The target is dUTP diphosphatase, with the sequence: MSGVLPVRRLDPAAVLPTRAHADDAGLDLYALETATIPPGEGSVLRTGVAVAVPAGHVGLVCDRSSMAKRGLKTAGGVVDAGYRGEVGVVVWNLSRQPHRVNQGERIAQMLVVPISTPAPADAQDLGATTRGASGFGSTGR

The starting nanobody, numbered sequentially along its chain, was: QLQLVESGGGLVQAGGSMRLSCAASRNIASFLLGWHRQAPGKQRELVAKIYRRITNYADSVKGRFTISRDNTKNTVYLQMNSLKVEDTAVYYCAAHVFDEGEYYWGQGTQVTVSS

Structure prediction before any mutation:
């Protein structure tokens, strides 16, 4: 686990995920194929890779700022520790222009994040806190 | 292993409509499904694809063709309207199964559009 994330190429054209700097949070994910995404539409982009996310962790697929500034929004994704299939990246074009994503272009990044997976249980009360029920949709700031 | 079986092809007059069906041997809810076509002497080309609620179309068919699916019947459809002679081809159903990293193809169904 430490220092290595196993990655399998599922296609010869696949580019292994990389970090630009060793201490960057995210691994860049690369497009397997060229695609053009029309204005207001989405697409699922293939990476051609599978990853072995370690037990107790999740792979979080997140936007890259360079894609976001073009108006290309990554829908995000959860890569479970047990998942061994291909990582796909859903992207929506929120701009008014078509955008071409070239084969080998960096289309998203993936964080490998420690998580807990507690079993949910039906509860009558959640206990009191200073925050209470406020926060979601509140305008306190 | 996934089996894909196309049906609904045949002869149709230009300006007409036709619906293709592709029955899958397994649940399709998580697949990237598509229709491709190959005219004589030409390369196979993507016509339409669907992933969950996301659809994409080739420019040549946009506005005329509609891809859809019925997950309860494990079936993907291609509704083809305003057909042109240029739409004549063998149409293939395809599925990319992300969980496996595998692509599957049907045997194809002929669509012939007569003038």
């Amino acid at each position: 686990m430490s220092g290595v994330l196993p990655v399998r190429r599922l296609d010869p054209a696949a580019v292994l995920p990389t970090r630009a700097h060793a201490d960057d949070a995210g691994l860049d994910l690369y497009a397997l194929e060229t695609a053009t995404i029309p204005p207001g539409e989405g697409s699922v982009l293939r990476t051609g890779v599978a990853v072995a996310v370690p037990a107790g962790h999740v792979g979080l697929v997140c936007d890259r700022s360079s894609m976001a500034k073009r108006g290309l929004k990554t829908a995000g994704g959860v890569v479970d520790a047990g998942y061994r299939g291909e990582v796909g990246v859903v992207v929506w074009n929120l701009s008014r222009q078509p955008h071409r994503v070239n084969q080998g272009e960096r289309i998203a990044q993936m964080l490998v994040v420690p998580i807990s997976t507690p079993a949910p249980a039906d509860a009558q009360d959640l206990g009191a806190t200073t925050r209470g029920a406020s926060g979601f949709g509140s305008t306190g700031r | 292993q996934l089996q894909l079986v196309e049906s609904g092809g045949g002869l149709v007059q230009a300006g007409g409509s036709m619906r293709l069906s592709c029955a899958a041997s397994r649940n399709i809810a998580s697949f990237l499904l598509g229709w491709h076509r190959q005219a004589p002497g030409k390369q196979r080309e993507l016509v339409a694809k669907i992933y969950r609620r996301i659809t994409n179309y080739a420019d040549s068919v946009k506005g005329r063709f509609t891809i859809s699916r019925d997950n309860t019947k494990n079936t993907v459809y291609l509704q083809m309207n305003s057909l042109k002679v240029e739409d004549t081809a063998v149409y293939y159903c395809a599925a990319h199964v992300f969980d496996e990293g595998e692509y599957y193809w049907g045997q194809g169904t002929q669509v012939t559009v007569s003038s």

All structures and binding effects described here were predicted by computation, and none was measured experimentally.

## Candidate 1

What Y51F/H96E/F98D did to predicted binding was weaken it greatly. Originally, binder Y51 rested on target V44, and binder H96 lay against target R46 while hydrogen-bonding to E86. Binder F98 packed against target V44, R46, E86 and G88. The candidate had no reliable pose, perhaps because it lost that ring and brought two carboxylates near the acidic E86.

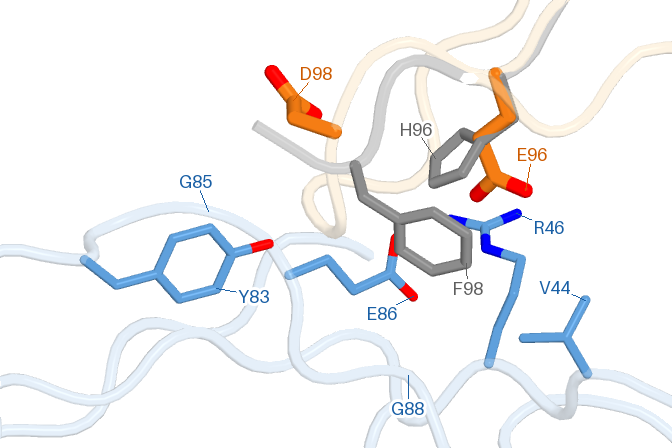
Binder F98D and H96E overlaid on the earlier pose near target V44, R46 and E86, with old side chains gray, new ones orange and target residues blue. Here and below, any dashes link polar atoms that lie close in one sampled model; a bond that most other predictions lack is treated as absent in the text.

## Candidate 2

H96Y/D99W appeared highly detrimental to modelled binding. Binder D99 had only grazed the target loop at Y83, R84 and G85, whereas H96 had supplied a hydrogen bond. No convincing complex formed, and either bulky aromatic may have been hard to accommodate.

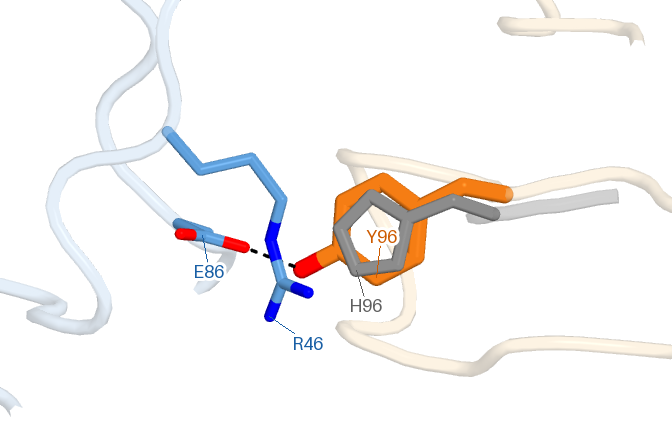
Binder H96Y beside target R46 and E86.

## Candidate 3

With L32G/Y51L in place, the target was predicted to be engaged far worse than by the working design, still the starting nanobody. Binder L32 and Y51 had both leaned on target V44. Shrinking them together probably uncovered this hydrophobic side chain, although the new pose was too uncertain to tell.

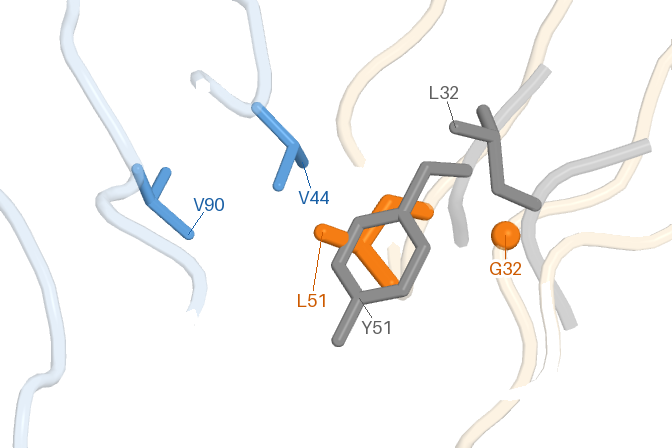
Binder Y51L and L32G with target V44 and V90.

## Candidate 4

If L32I/N56H/D99T went ahead, the working design was expected to remain much the better binder. Binder N56 had hydrogen-bonded to the backbone of target G42. Such bonds need precise geometry, which histidine may not reproduce, but three changes and no dependable pose left the cause open.

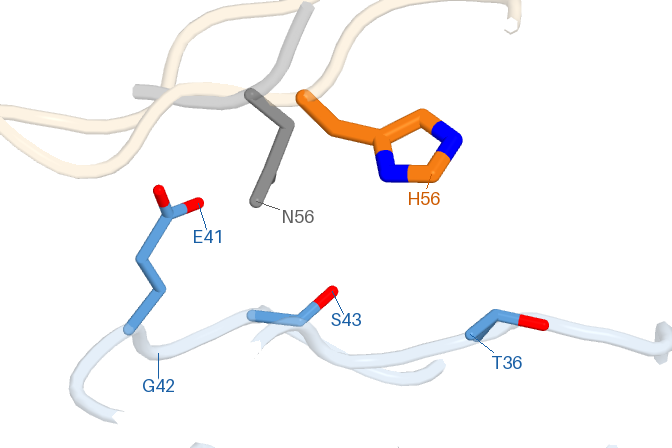
Binder N56H near target E41, G42 and S43.

## Candidate 5

What was modelled here was I54D/G101Y, and it appeared to impair binding severely. Binder I54 had nestled against target G42, S43 and W92, while binder G101 skimmed target L10 and E86. The candidate could not be placed reliably. Burying a charge against tryptophan is costly, making aspartate a plausible culprit, though tyrosine may also have crowded the interface.

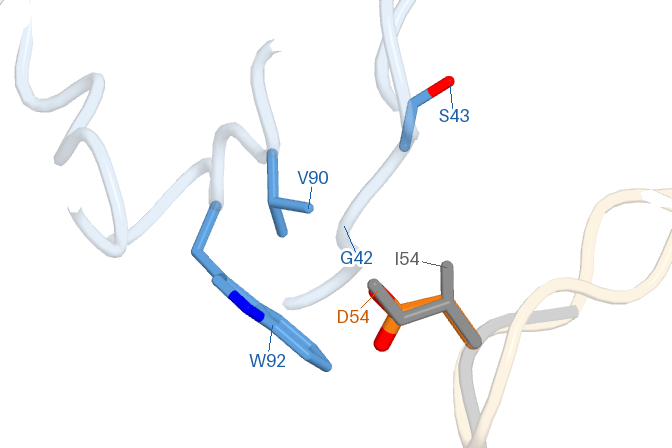
Binder I54D overlaid on the earlier pose near target G42, S43, V90 and W92.

## Candidate 6

The flag on H96Q/F98Q was a possible large loss of predicted affinity. Besides packing its ring, binder F98 had used its backbone to hydrogen-bond with target Y83 and the backbone of E86. Glutamine has the same backbone groups, yet no clear pose emerged, suggesting that one or both original rings helped seat this loop, CDR3.

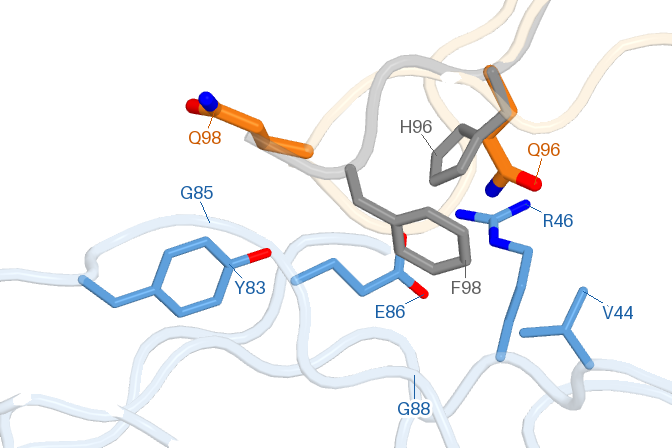
Binder F98Q and H96Q overlaid on the earlier pose near target R46, Y83 and E86.

## Candidate 7

What L32Y/D99K/G101S did to computed binding was weaken it sharply. It put a larger residue where the binder had met target V44, reversed a peripheral charge and removed a flexible glycine. Without a trustworthy pose, these effects could not be separated.

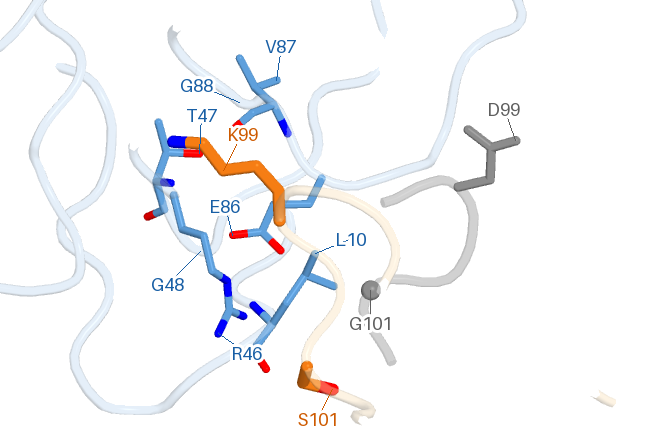
Binder D99K and G101S overlaid on the earlier pose near target L10, R46 and E86.

## Candidate 8

L32K/Y51V/G101Y appeared very harmful to predicted binding, and the binder's position became uncertain. Of its residues covering target V44, one became charged and another much shorter. Valine offers nothing to compensate a buried lysine, so this patch probably suited the original pair better.

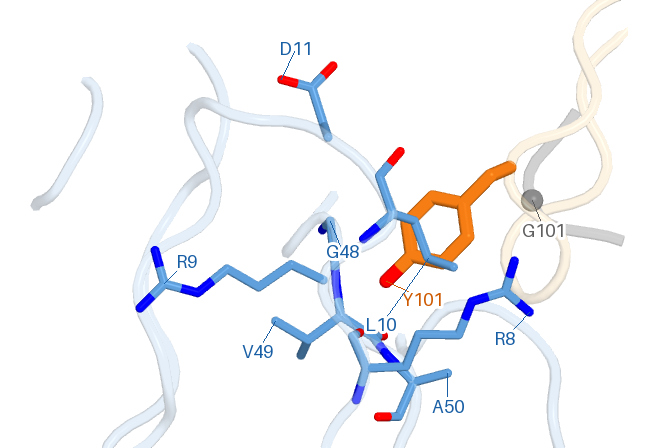
Binder G101Y overlaid on the earlier pose near target R8, L10 and V49.

## Candidate 9

With Y51V/H96Q/F98Y in place, modelled engagement was far poorer than with the working design. Binder position 98 stayed aromatic, but no credible complex resulted. The added hydroxyl may have fitted badly, or the other substitutions may have cost contacts with target V44, R46 and E86.

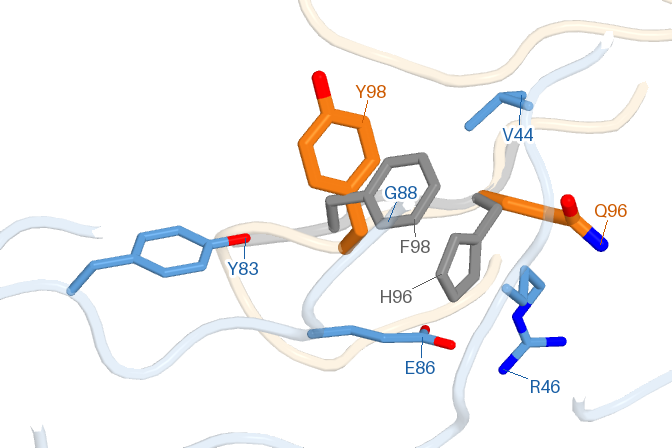
Binder F98Y and H96Q overlaid on the earlier pose near target V44, R46 and E86.

## Candidate 10

If F31L/D99E/Y103S went ahead, the working design was predicted to be outperformed. Binder position 31 had no persistent target contact before or after. Binder E99 still brushed target Y83 and G85, though no longer R84, and binder S103 grazed target R46 as tyrosine had.

The new hydrogen bonds arose elsewhere: from binder K49 to target S43 and the V44 backbone, and between binder H96 and target R46. The substitutions may have let the loops settle better, though none could be credited alone. All three entered the working design.

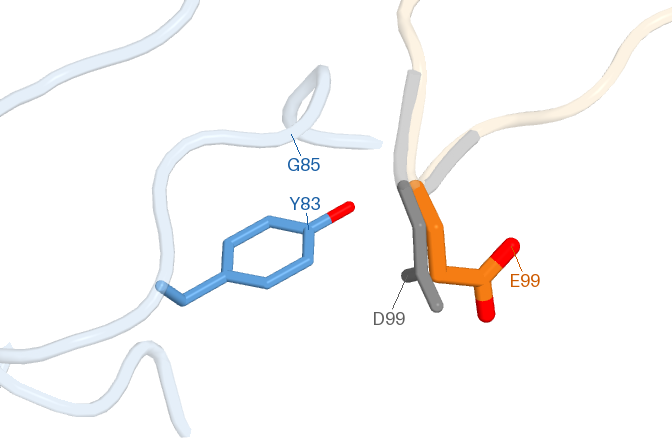
Binder D99E beside target Y83 and G85.

## Candidate 11

What was modelled next was I54V/F98Y/S103V, and it appeared to impair binding greatly, leaving no reliable pose. Valine shortened the binder's reach toward target W92, while tyrosine added a polar group to the closely packed binder F98 ring. Either could explain how such modest changes proved so disruptive.

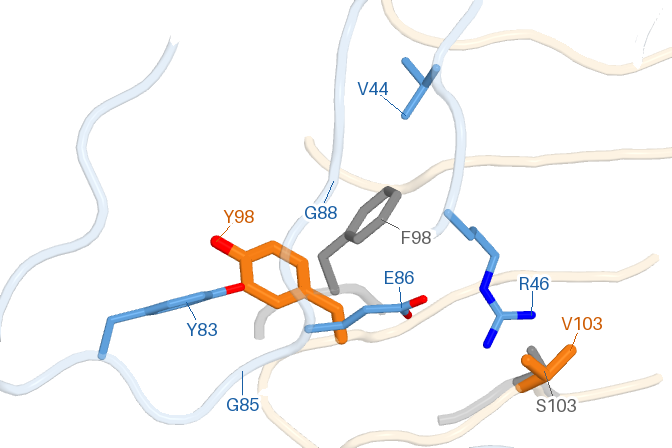
Binder F98Y and S103V overlaid on the earlier pose near target V44, R46 and E86.

## Candidate 12

The flag on Y51I/N56R was a possible steep drop in computed affinity. Binder N56 by now packed against target S43 and hydrogen-bonded to both it and the G42 backbone. Arginine was probably too long for that niche, and isoleucine could not mimic tyrosine's flat face on target V44. The new contacts could not be established.

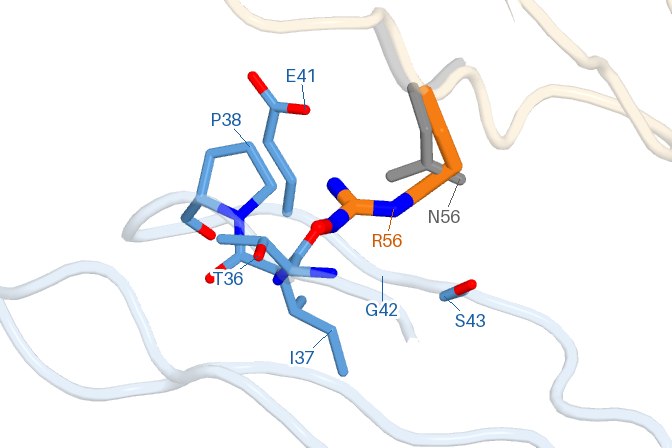
Binder N56R near target P38, E41, G42 and S43.

## Candidate 13

What Y51F/I54V/T55D did to predicted binding was weaken it drastically, with no well-defined complex. Binder T55 had lightly touched target E41 and G42, so aspartate there may have been repelled by the glutamate. The lost hydroxyl at binder position 51 and the shorter side chain at 54 were also possible causes.

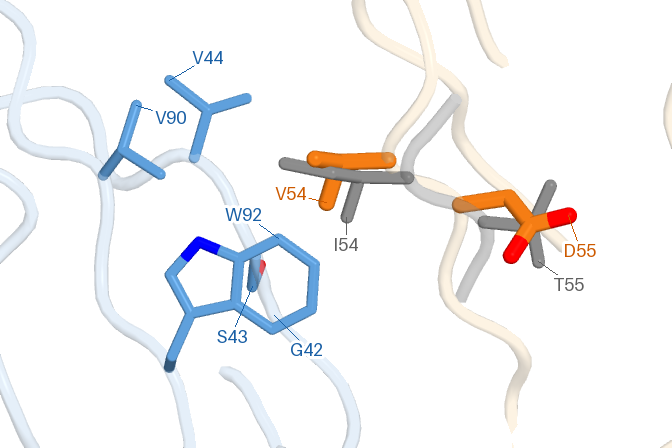
Binder I54V and T55D with target G42, S43 and W92.

## Candidate 14

N56S/H96D appeared strongly detrimental to modelled binding. Both substitutions shortened hydrogen-bonding side chains, and no dependable pose remained. Aspartate might seem a good partner for target R46, but binder H96 had also bonded to target E86, which an acid would tend to repel.

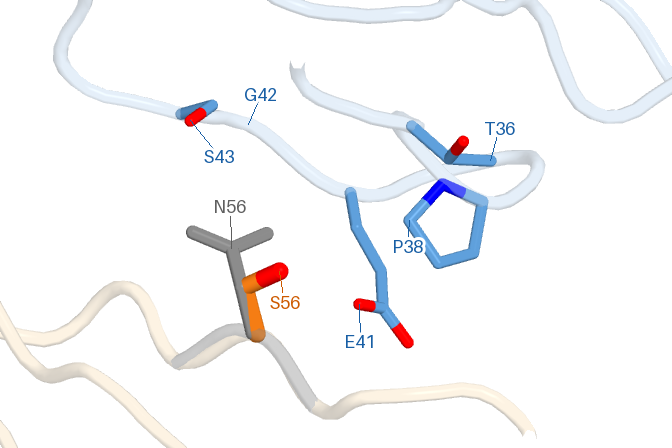
Binder N56S overlaid on the earlier pose near target E41, G42 and S43.

## Candidate 15

With I54L/T55I in place, the target was predicted to be engaged better than by the working design. Binder L54 kept the contacts with target G42, S43 and W92 and added V90, while binder I55 still only skimmed target E41 and G42. Leucine branches farther from the backbone than isoleucine and may have filled this hydrophobic patch better, although its effect was not isolated. Both substitutions were carried forward.

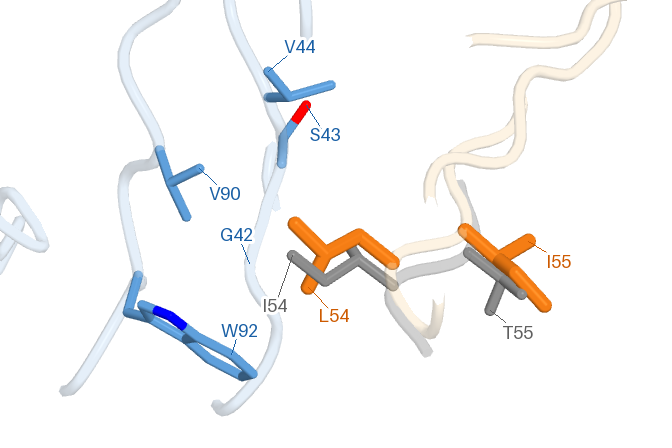
Binder I54L and T55I with target G42, S43, V90 and W92.

## Candidate 16

If Y51M/G101V went ahead, the working design was expected to stay the better binder. Binder M51 still met target V44, binder V101 packed against target L10 and G85, and binder F98 gained target V87. However, binder L32 lost its contact with V44, and binder H96 its hydrogen bond to target R46. The added packing apparently did not repay those losses.

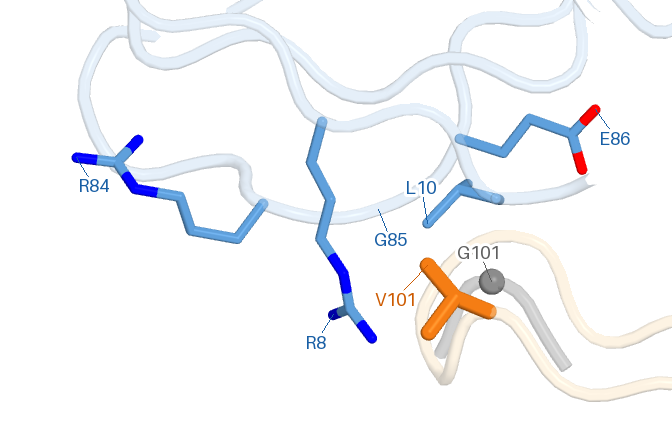
Binder G101V near target L10, G85 and E86.

## Candidate 17

What was modelled in this case was R52Y/R53G, and it appeared to enhance binding. Neither binder position contacted the target steadily before or after, and binder L32 lost a contact with target R46, so the contacts did not explain the gain. Reduced positive charge or altered CDR2 flexibility may have contributed. Both substitutions joined the working design.

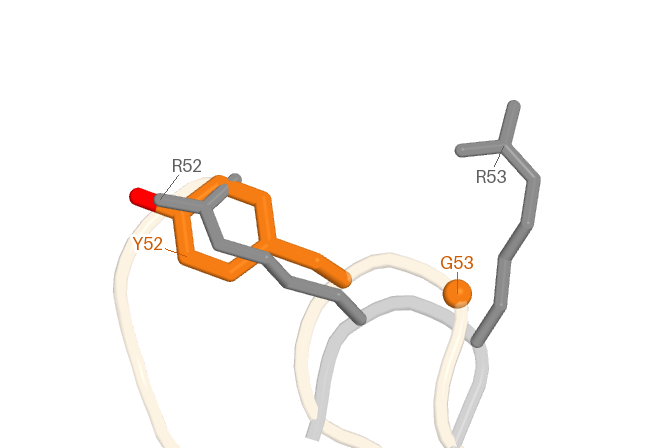
Binder R52Y and R53G, with no target residue close enough to draw.

## Candidate 18

The flag on L54V/N56S was a possible large loss of predicted affinity. Binder V54 touched target V44 in place of V90. Binder S56 kept the bond to the target G42 backbone but lost both packing and hydrogen bonding with S43, and the binder F98 backbone lost its bond to target Y83. Shortening these CDR2 side chains seemed to loosen CDR3 as well.

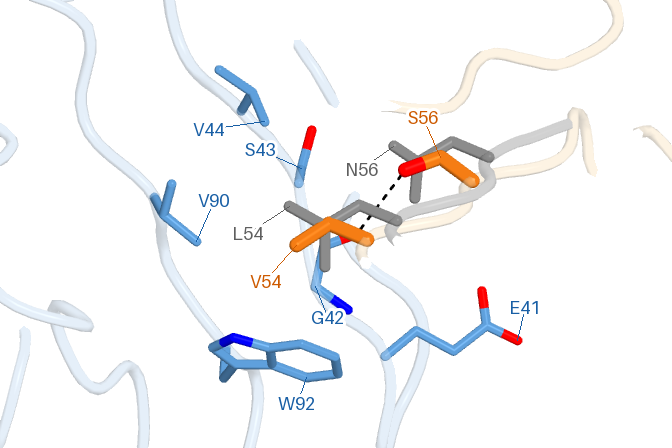
Binder L54V and N56S with target G42, S43, V44, V90 and W92.

## The resulting design

The best design was candidate 17, which carried F31L/R52Y/R53G/I54L/T55I/D99E/Y103S and was predicted to bind far better than the starting nanobody.

Its sequence was: QLQLVESGGGLVQAGGSMRLSCAASRNIASLLLGWHRQAPGKQRELVAKIYYGLINYADSVKGRFTISRDNTKNTVYLQMNSLKVEDTAVYYCAAHVFEEGESYWGQGTQVTVSS

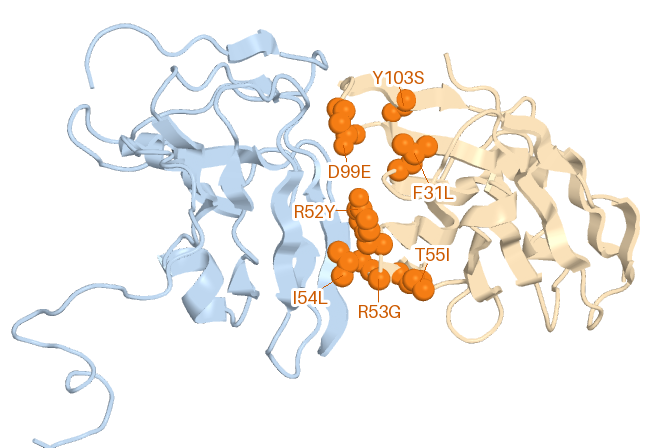
The final complex, with the target pale blue, the binder pale orange and side chains that differ from the start as orange spheres.

## What the target wants

The predictions favored nonpolar packing on the target's strands, bordered by hydrogen bonds. Binder L32, Y51 and F98 covered target V44, and leucine at binder position 54 reached target V90 and W92. Phenylalanine at 98 also lay against target R46, E86 and G88, with its backbone bonded to Y83 and E86.

Among polar residues, the favored binder had histidine at 96 bridging target R46 and E86, and asparagine at 56 bonding to target G42 and S43. Binder K49 hydrogen-bonded to target S43 and V44, and binder K62 formed a salt bridge with target E41, though neither lysine was varied.

Because substitutions always came in groups, these preferences remain inferences. The predictions favored adjusting peripheral positions and refining the hydrophobic fit at binder position 54. They disfavored candidates that put valine or aspartate there, or that replaced binder L32, Y51, N56, H96, F98 or G101.